Side-chain replacements in an antibody Fv against a RelE/ParE family toxin

The target was a bacterial RelE/ParE family toxin from a type II toxin-antitoxin system. Its site combined a largely hydrophobic strand surface with neighboring loops and several charged side chains.

Target sequence: MNFGVRTTPEADAQVRAIDGWWRQHRTAAPALFFDELEAAFSLISHAPDLGHSYRRSPIAGTRRVLLPRTRYHVYYVPLDGVVVVLAVWYAKRGNGPPLRLL

Starting Fv: VH: QVQLVQSGAEVKKPGSSVKVSCKASGGSLLFSVIHWVRQAPGQGLEWIGRIVPIFDETNYNQKFKGRATITADKSTSTAYMELSSLRSEDTAVYYCARAPRGKPGYFAYWGQGTLVTVSS VL: QIQLTQSPSSLSASVGDRVTITCSASSSISSIYWYQQKPGKAPKAWIYYTSNLASGVPSRFSGSGSGTDYTLTISSLQPEDFATYYCQQREGNLITFGGGTKVEIK

In silico complex, binder last:
């Protein structure tokens, strides 16, 4: 069973910024972030429960998965038939991502 | 503890339209998926369609495509289902329902139902 | 599109009886959902993902099945189990309900 994976405008902007930074500053493996992100999207499409609950989120049901080599978290919420990607955020930042209710 | 509160019963003539509302109280509609299900007297449950409000995305049972319109107003946390060109066989109780996040298709939350009677 | 056929459409049974309701899909599905509905009330979620009981559902209820054939079983029927039971499946973003099985207590 596959969920459609959709990014919020905020998450999409974060992905573009991180991918651009990665390609510029990690020239030995410039596609690594995007490749790990694509693999993570595939996983949460098939198995959205794999991520860990992120209880600091104002959005109930938020989960996150770690990109193992680049060390970004993908924050998402599984809805009925769709997974909404809320943020992509470096795991070692002191503050979590700016998640908001509307 | 999200509750779904629907609009009151309606009596309509054939050929007219009806718009039923479903208000989410105690929570935001933005990260919900709202389904509409009807039940004619003495009959089974029939799925009409759904909306994903954050993306304004809808899907319909093909039987109702062209007659049913599902919308959402995120600012009032209210979903709507409008059915046009009403016939007597559209007489039914109309329910809104949703799944908890992470459990797609598991409709744990139902509105109280709205009776729509179509008679001349 | 997937069709669900419930059997029987109605039944009468005595308190204490074992009752089995079947739901057959027109093609293979990954899981089934069950709802209980009493007259004049909205349906209640009863079983999800084939075999998981919803909160508050008595342990005399169970669900099983795979592929195209699914069952709901009541091991020892009680008077409060009088209701109509619906199966339901999800195919991507589309939902299908079975026709229902009315359970009457003798």

Numbering ran sequentially along each chain. The toxin's strands presented Leu79, Val82, Val84, Leu86 and Arg6, while its loops supplied Ile59, Asp49 and Asp80. All structures and binding outcomes described here were computed predictions, not measurements. Each mutant was compared with its parent, the best design up to that point.

The first mutant changed VH isoleucine 54, which rested against toxin Val84, to glutamate. The predicted effect was neutral. Glutamate only grazed toxin Thr8, but VH Phe31 now reached Val84 on the toxin, perhaps compensating. The replacement was not kept.

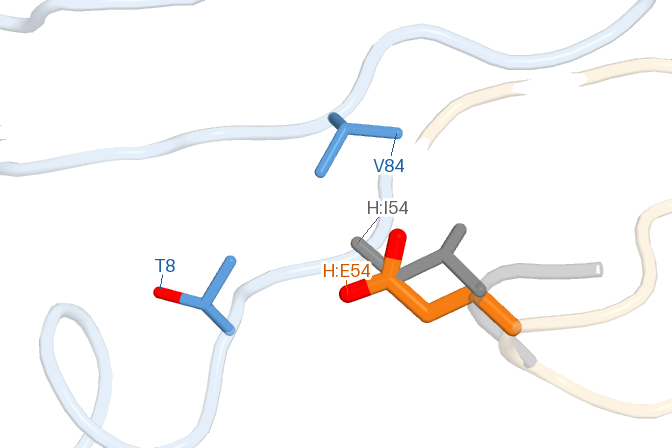
VH isoleucine 54 to glutamate, with the old side chain in gray, the new in orange, and toxin Thr8 and Val84 in blue. Each close-up shows one of several predicted models, with close polar atoms joined by dashes; only those that persist from model to model count as bonds in the text.

Next, VH isoleucine 54 to tyrosine was paired with VH glycine 105 to alanine. The isoleucine had touched toxin Val84, and the glycine backbone had hydrogen-bonded to toxin Asp80. The pair was expected to hurt badly. The Fv could not be placed reliably, and neither replacement could be singled out.

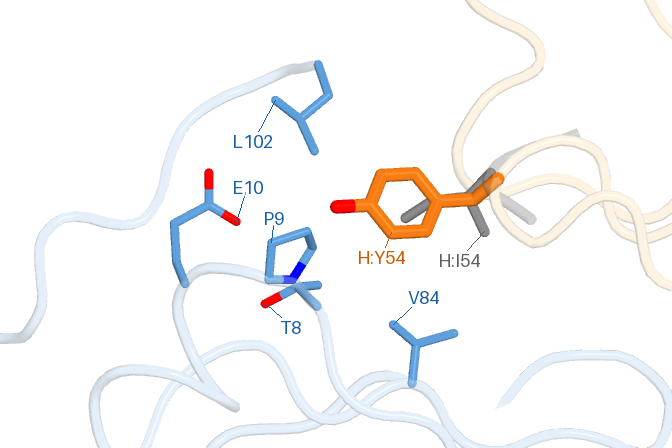
VH isoleucine 54 to tyrosine, with toxin Thr8, Pro9, Glu10 and Val84.

VL leucine 94, which had no consistent contact with the toxin, was changed to threonine. This was predicted to be harmless, probably because threonine also stayed clear of the target. The parent remained unchanged.

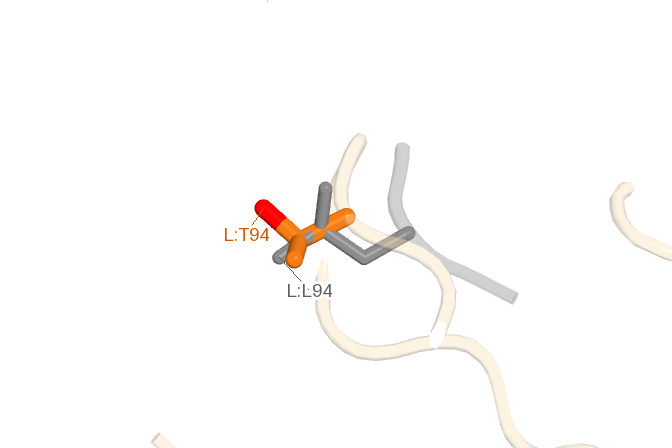
VL leucine 94 to threonine, with no toxin residue near enough to show.

VH glycine 102 to proline altered a residue that shared a backbone hydrogen bond with toxin Pro78. The modelled interface held about level, and glycine stayed. Proline has no amide hydrogen to donate, but its ring leaned on that same toxin residue, possibly offsetting the loss.

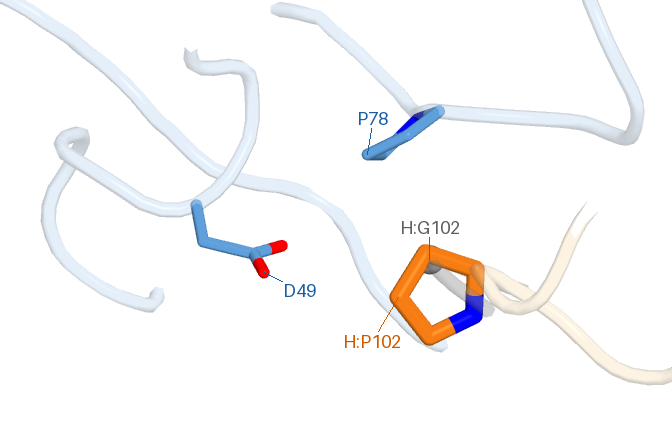
VH glycine 102 to proline, with toxin Asp49 and Pro78.

VH glycine 105, with its backbone bond to toxin Asp80, was then changed to leucine. The modelled interface improved, and this mutant became the parent. Leucine made no persistent contact in this model, and VH Ala99 lost touch with toxin Asp80, so the contacts did not explain the gain.

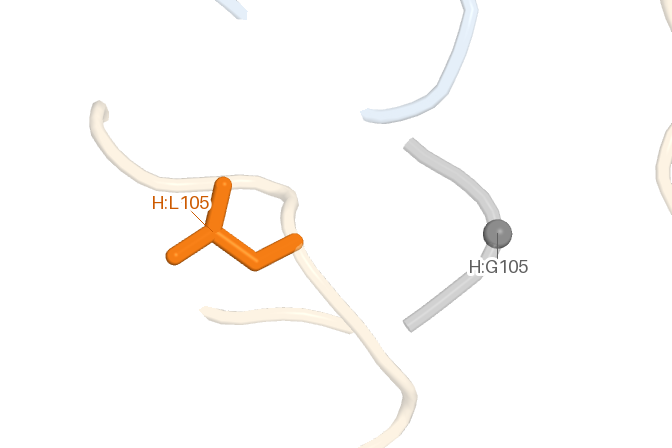
VH glycine 105 to leucine, with the old binder superposed on the new pose.

Four VH replacements came together: leucine 30 to arginine, phenylalanine 31 to tyrosine, valine 33 to aspartate and phenylalanine 55 to tyrosine. On the toxin, the old residues had respectively touched Leu102; Ile59, Leu86 and Leu101; Leu79 and Asp80; and Arg6, Thr7 and Val84. The predicted effect was strongly negative, with no dependable pose. Adding polarity to hydrophobic contacts, including an acid beside toxin Asp80, was a plausible cause.

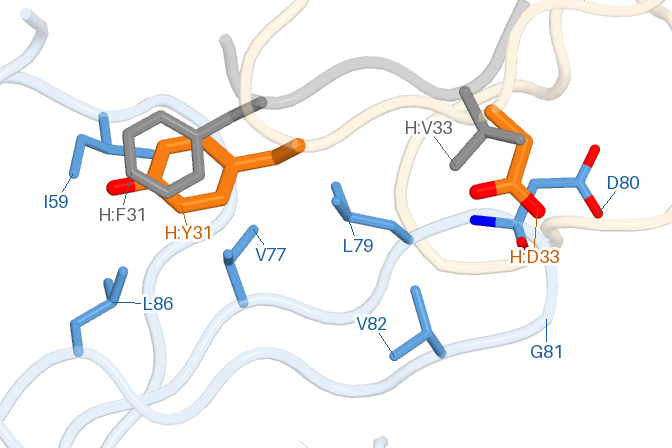
VH phenylalanine 31 to tyrosine and valine 33 to aspartate, overlaid on the earlier pose, with toxin Ile59, Leu79, Asp80 and Leu86.

VH valine 52, in glancing contact with toxin Val82, was changed to isoleucine. This was expected neither to help nor to hurt, and was not retained. The larger side chain settled against toxin Val82, while VH Arg50 lost its hydrogen bond to the toxin's Asp80 backbone, perhaps an even trade.

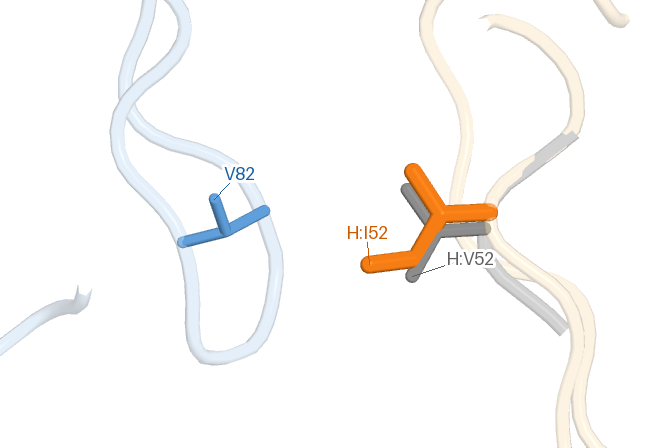
VH valine 52 to isoleucine, with toxin Val82.

VH proline 104 to tyrosine replaced a ring lying against toxin Phe3, Pro78, Leu79 and Asp80. It was predicted to stabilize the complex and was carried forward. Tyrosine found no lasting partner, although VH Ala99 regained toxin Asp80. Removing proline's backbone constraint may have let the loop sit more comfortably.

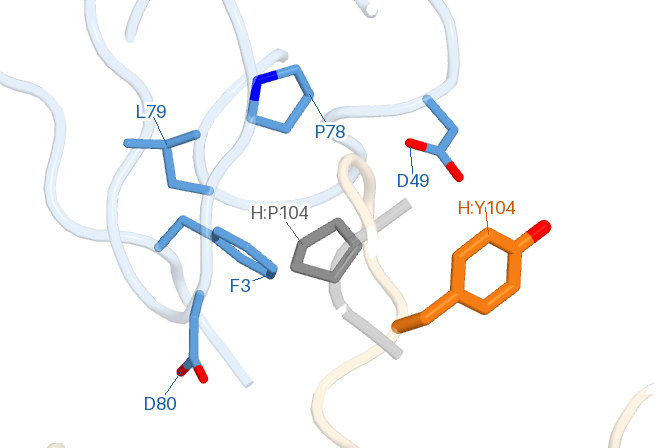
VH proline 104 to tyrosine, with toxin Phe3, Pro78, Leu79 and Asp80.

Another mutant combined VH leucine 30 to isoleucine, phenylalanine 55 to leucine and glycine 102 to leucine with VL glycine 92 to arginine. Their respective toxin partners had been Leu102; Arg6 and Val84; the Pro78 backbone; and, faintly, Met1. The modelled interface deteriorated. VH Leu55 kept both partners, but VH Ile30 only brushed its own, and VL Arg92 had none. VH Leu102 traded the backbone bond for contact with toxin Ala60, to which VH Arg101 no longer hydrogen-bonded. These lost bonds may have contributed.

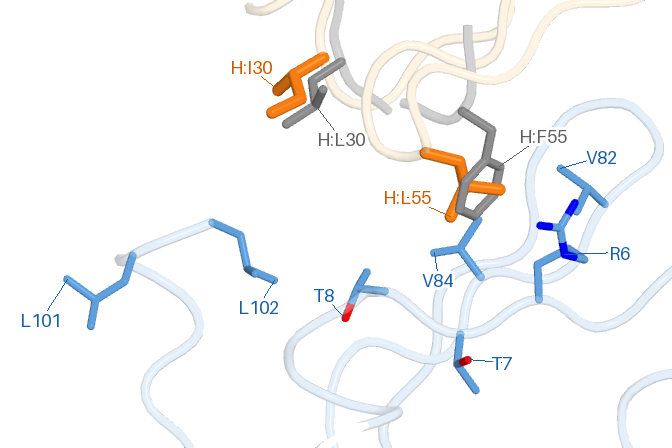
VH phenylalanine 55 to leucine and leucine 30 to isoleucine, with toxin Arg6, Val84 and Leu102.

VH glutamate 57 to aspartate shortened the acid in a salt bridge with toxin Arg6. Predicted stability was essentially unchanged, so the parent stood. The bridge survived, suggesting that either length could serve, and VH Lys103 gained another with toxin Asp49.

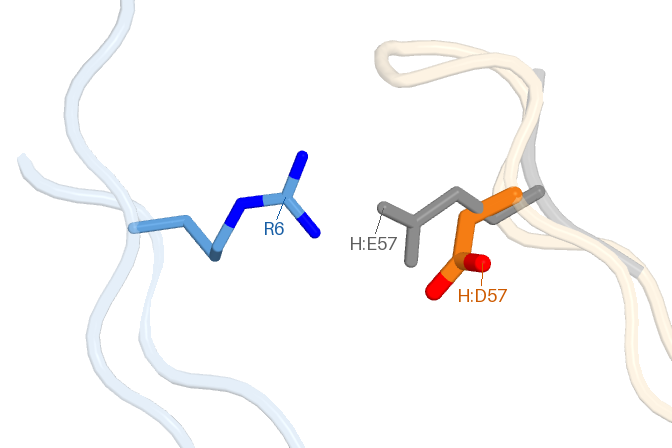
VH glutamate 57 to aspartate, with toxin Arg6.

VH phenylalanine 31 to methionine, arginine 101 to tyrosine and lysine 103 to arginine were joined by VL arginine 90 to serine. On the toxin, the originals had respectively engaged Ile59, Leu86 and Leu101; Ala60 and Leu79; Asp49; and Met1 and Asp80. The set was predicted to destabilize the complex severely, and no trustworthy pose emerged. Disturbing aromatic packing, a hydrogen bond and a salt bridge at once may have been too much.

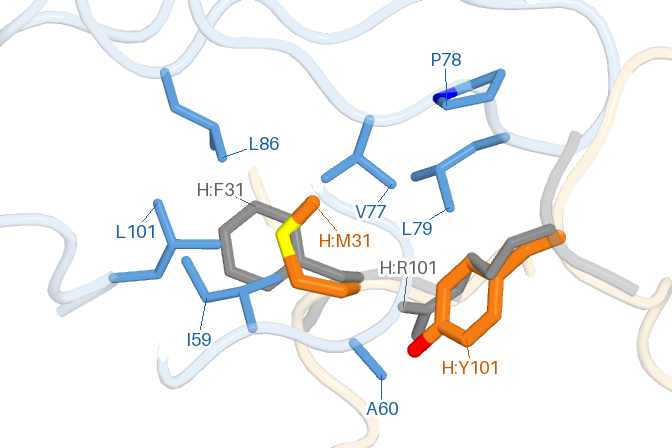
VH phenylalanine 31 to methionine and arginine 101 to tyrosine, with toxin Ile59, Ala60, Leu79 and Leu86.

VH glutamate 57 to aspartate returned alongside VH proline 53 to isoleucine. The glutamate had paired with toxin Arg6, while the proline had no regular partner. The combination was predicted to be helpful and became the parent. The salt bridge persisted, VH Ile53 stayed off the target, and VH Val52 closed in on toxin Val82. Since aspartate alone had been neutral, the isoleucine probably mattered, perhaps by reshaping the loop.

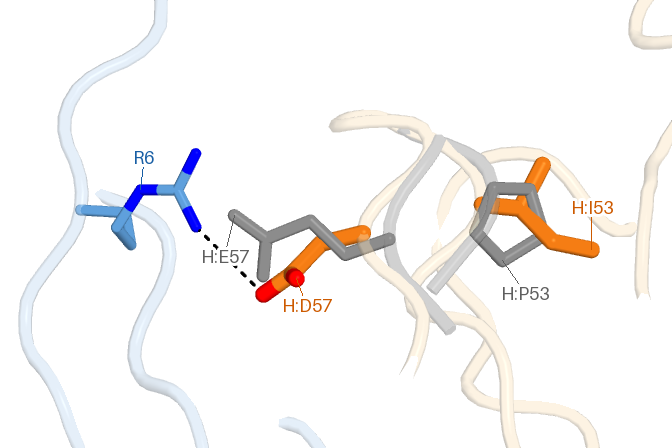
VH glutamate 57 to aspartate and proline 53 to isoleucine, with toxin Arg6.

VH lysine 103, which lay against toxin Asp49 and hydrogen-bonded to it through its backbone, was changed to serine. The modelled interface deteriorated sharply. The pose shifted, serine merely skimmed toxin Pro78, and VH Tyr104 took up toxin Phe3, Asp49 and Pro78. VH Arg101 lost toxin Ala60 and Leu79, suggesting that, with these neighbors, lysine had helped position the loop.

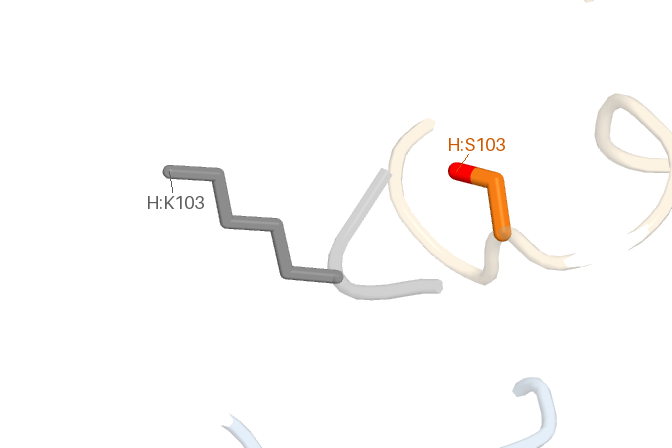
VH lysine 103 to serine, with the old binder superposed on the new pose.

VH valine 33 to asparagine changed a side chain nestled against toxin Leu79 and Asp80. This single replacement was predicted to be very harmful, leaving the Fv without a reliable placement. A polar amide likely fitted poorly where a small hydrocarbon had met the toxin's leucine.

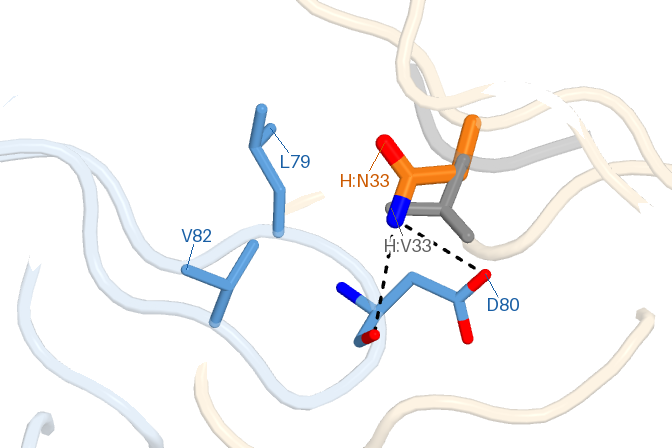
VH valine 33 to asparagine, with toxin Leu79, Asp80 and Val82.

VH valine 33 to arginine was then combined with VH phenylalanine 55 to glutamine. The valine had touched toxin Leu79 and Asp80, and the phenylalanine toxin Arg6, Thr7 and Val84. A large negative effect was predicted, again with an uncertain pose. Arginine may have been too bulky despite the nearby acid, or glutamine too polar to stand in for the ring.

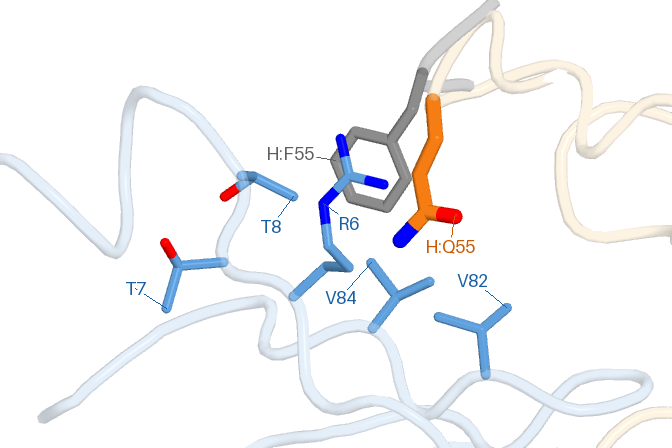
VH phenylalanine 55 to glutamine, overlaid on the earlier pose, with toxin Arg6, Thr7 and Val84.

VH lysine 103 to serine, tyrosine 104 to lysine and leucine 105 to arginine came with VL alanine 54 to valine. In the parent, the lysine held toxin Asp49, the leucine by now touched toxin Met1, Phe3 and Asp80, and the other two lacked stable contacts. The set was expected to help and was kept. VH Arg105 lay against toxin Phe3 and formed a salt bridge with toxin Asp80. VH Ser103 touched toxin Met1 and Pro48 and hydrogen-bonded to toxin Asp49 through both backbone and side chain. VH Lys104 and VL Val54 remained unengaged. Serine had fared poorly alone, so its new neighbors probably supported it, though no single replacement could be credited.

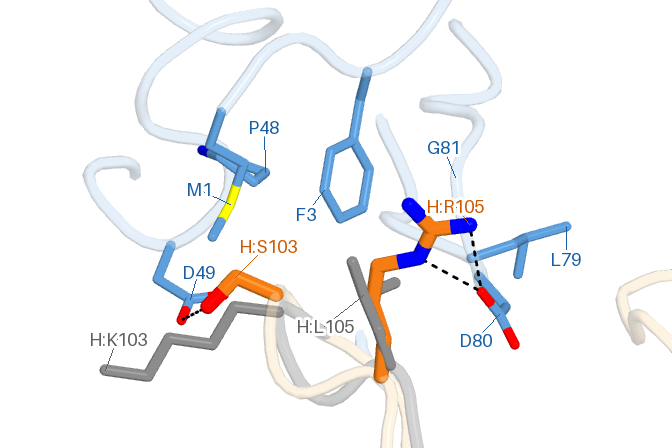
VH leucine 105 to arginine and lysine 103 to serine, with toxin Met1, Phe3, Pro48, Asp49 and Asp80.

That mutant was the best overall, with a modelled interface greatly improved over the start. It carried VH Ile53, Asp57, Ser103, Lys104 and Arg105, plus VL Val54.

Final Fv: VH: QVQLVQSGAEVKKPGSSVKVSCKASGGSLLFSVIHWVRQAPGQGLEWIGRIVIIFDDTNYNQKFKGRATITADKSTSTAYMELSSLRSEDTAVYYCARAPRGSKRYFAYWGQGTLVTVSS VL: QIQLTQSPSSLSASVGDRVTITCSASSSISSIYWYQQKPGKAPKAWIYYTSNLVSGVPSRFSGSGSGTDYTLTISSLQPEDFATYYCQQREGNLITFGGGTKVEIK

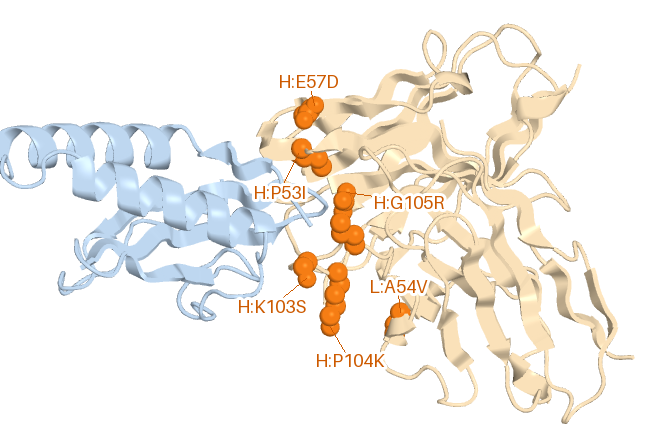
The final complex, with the toxin in pale blue, the Fv in pale orange and side chains that differ from the start as orange spheres.

For this toxin, the predictions favored hydrophobic packing supported by matched charges. The packing came from a small nonpolar VH Val33 against toxin Leu79, aromatic VH Phe31 and Phe55 around toxin Ile59, Val84 and Leu86, and aliphatic VH Leu30 and Val52 against toxin Leu102 and Val82. Either acid at VH position 57 suited toxin Arg6, while VH His35, VH Arg105 and VL Arg90 supplied hydrogen bonding or positive charge to toxin Asp80. VH Arg101, Gly102 and Ser103 added hydrogen bonds to toxin Ala60, Pro78 and Asp49, respectively.

The predictions also favored designs without proline at VH positions 53 and 104, although the substitutes made no steady contact. They argued against a polar or charged residue at VH position 33, against serine at VH position 103 without its accompanying replacements, and against making several hydrophobic contacts polar at once.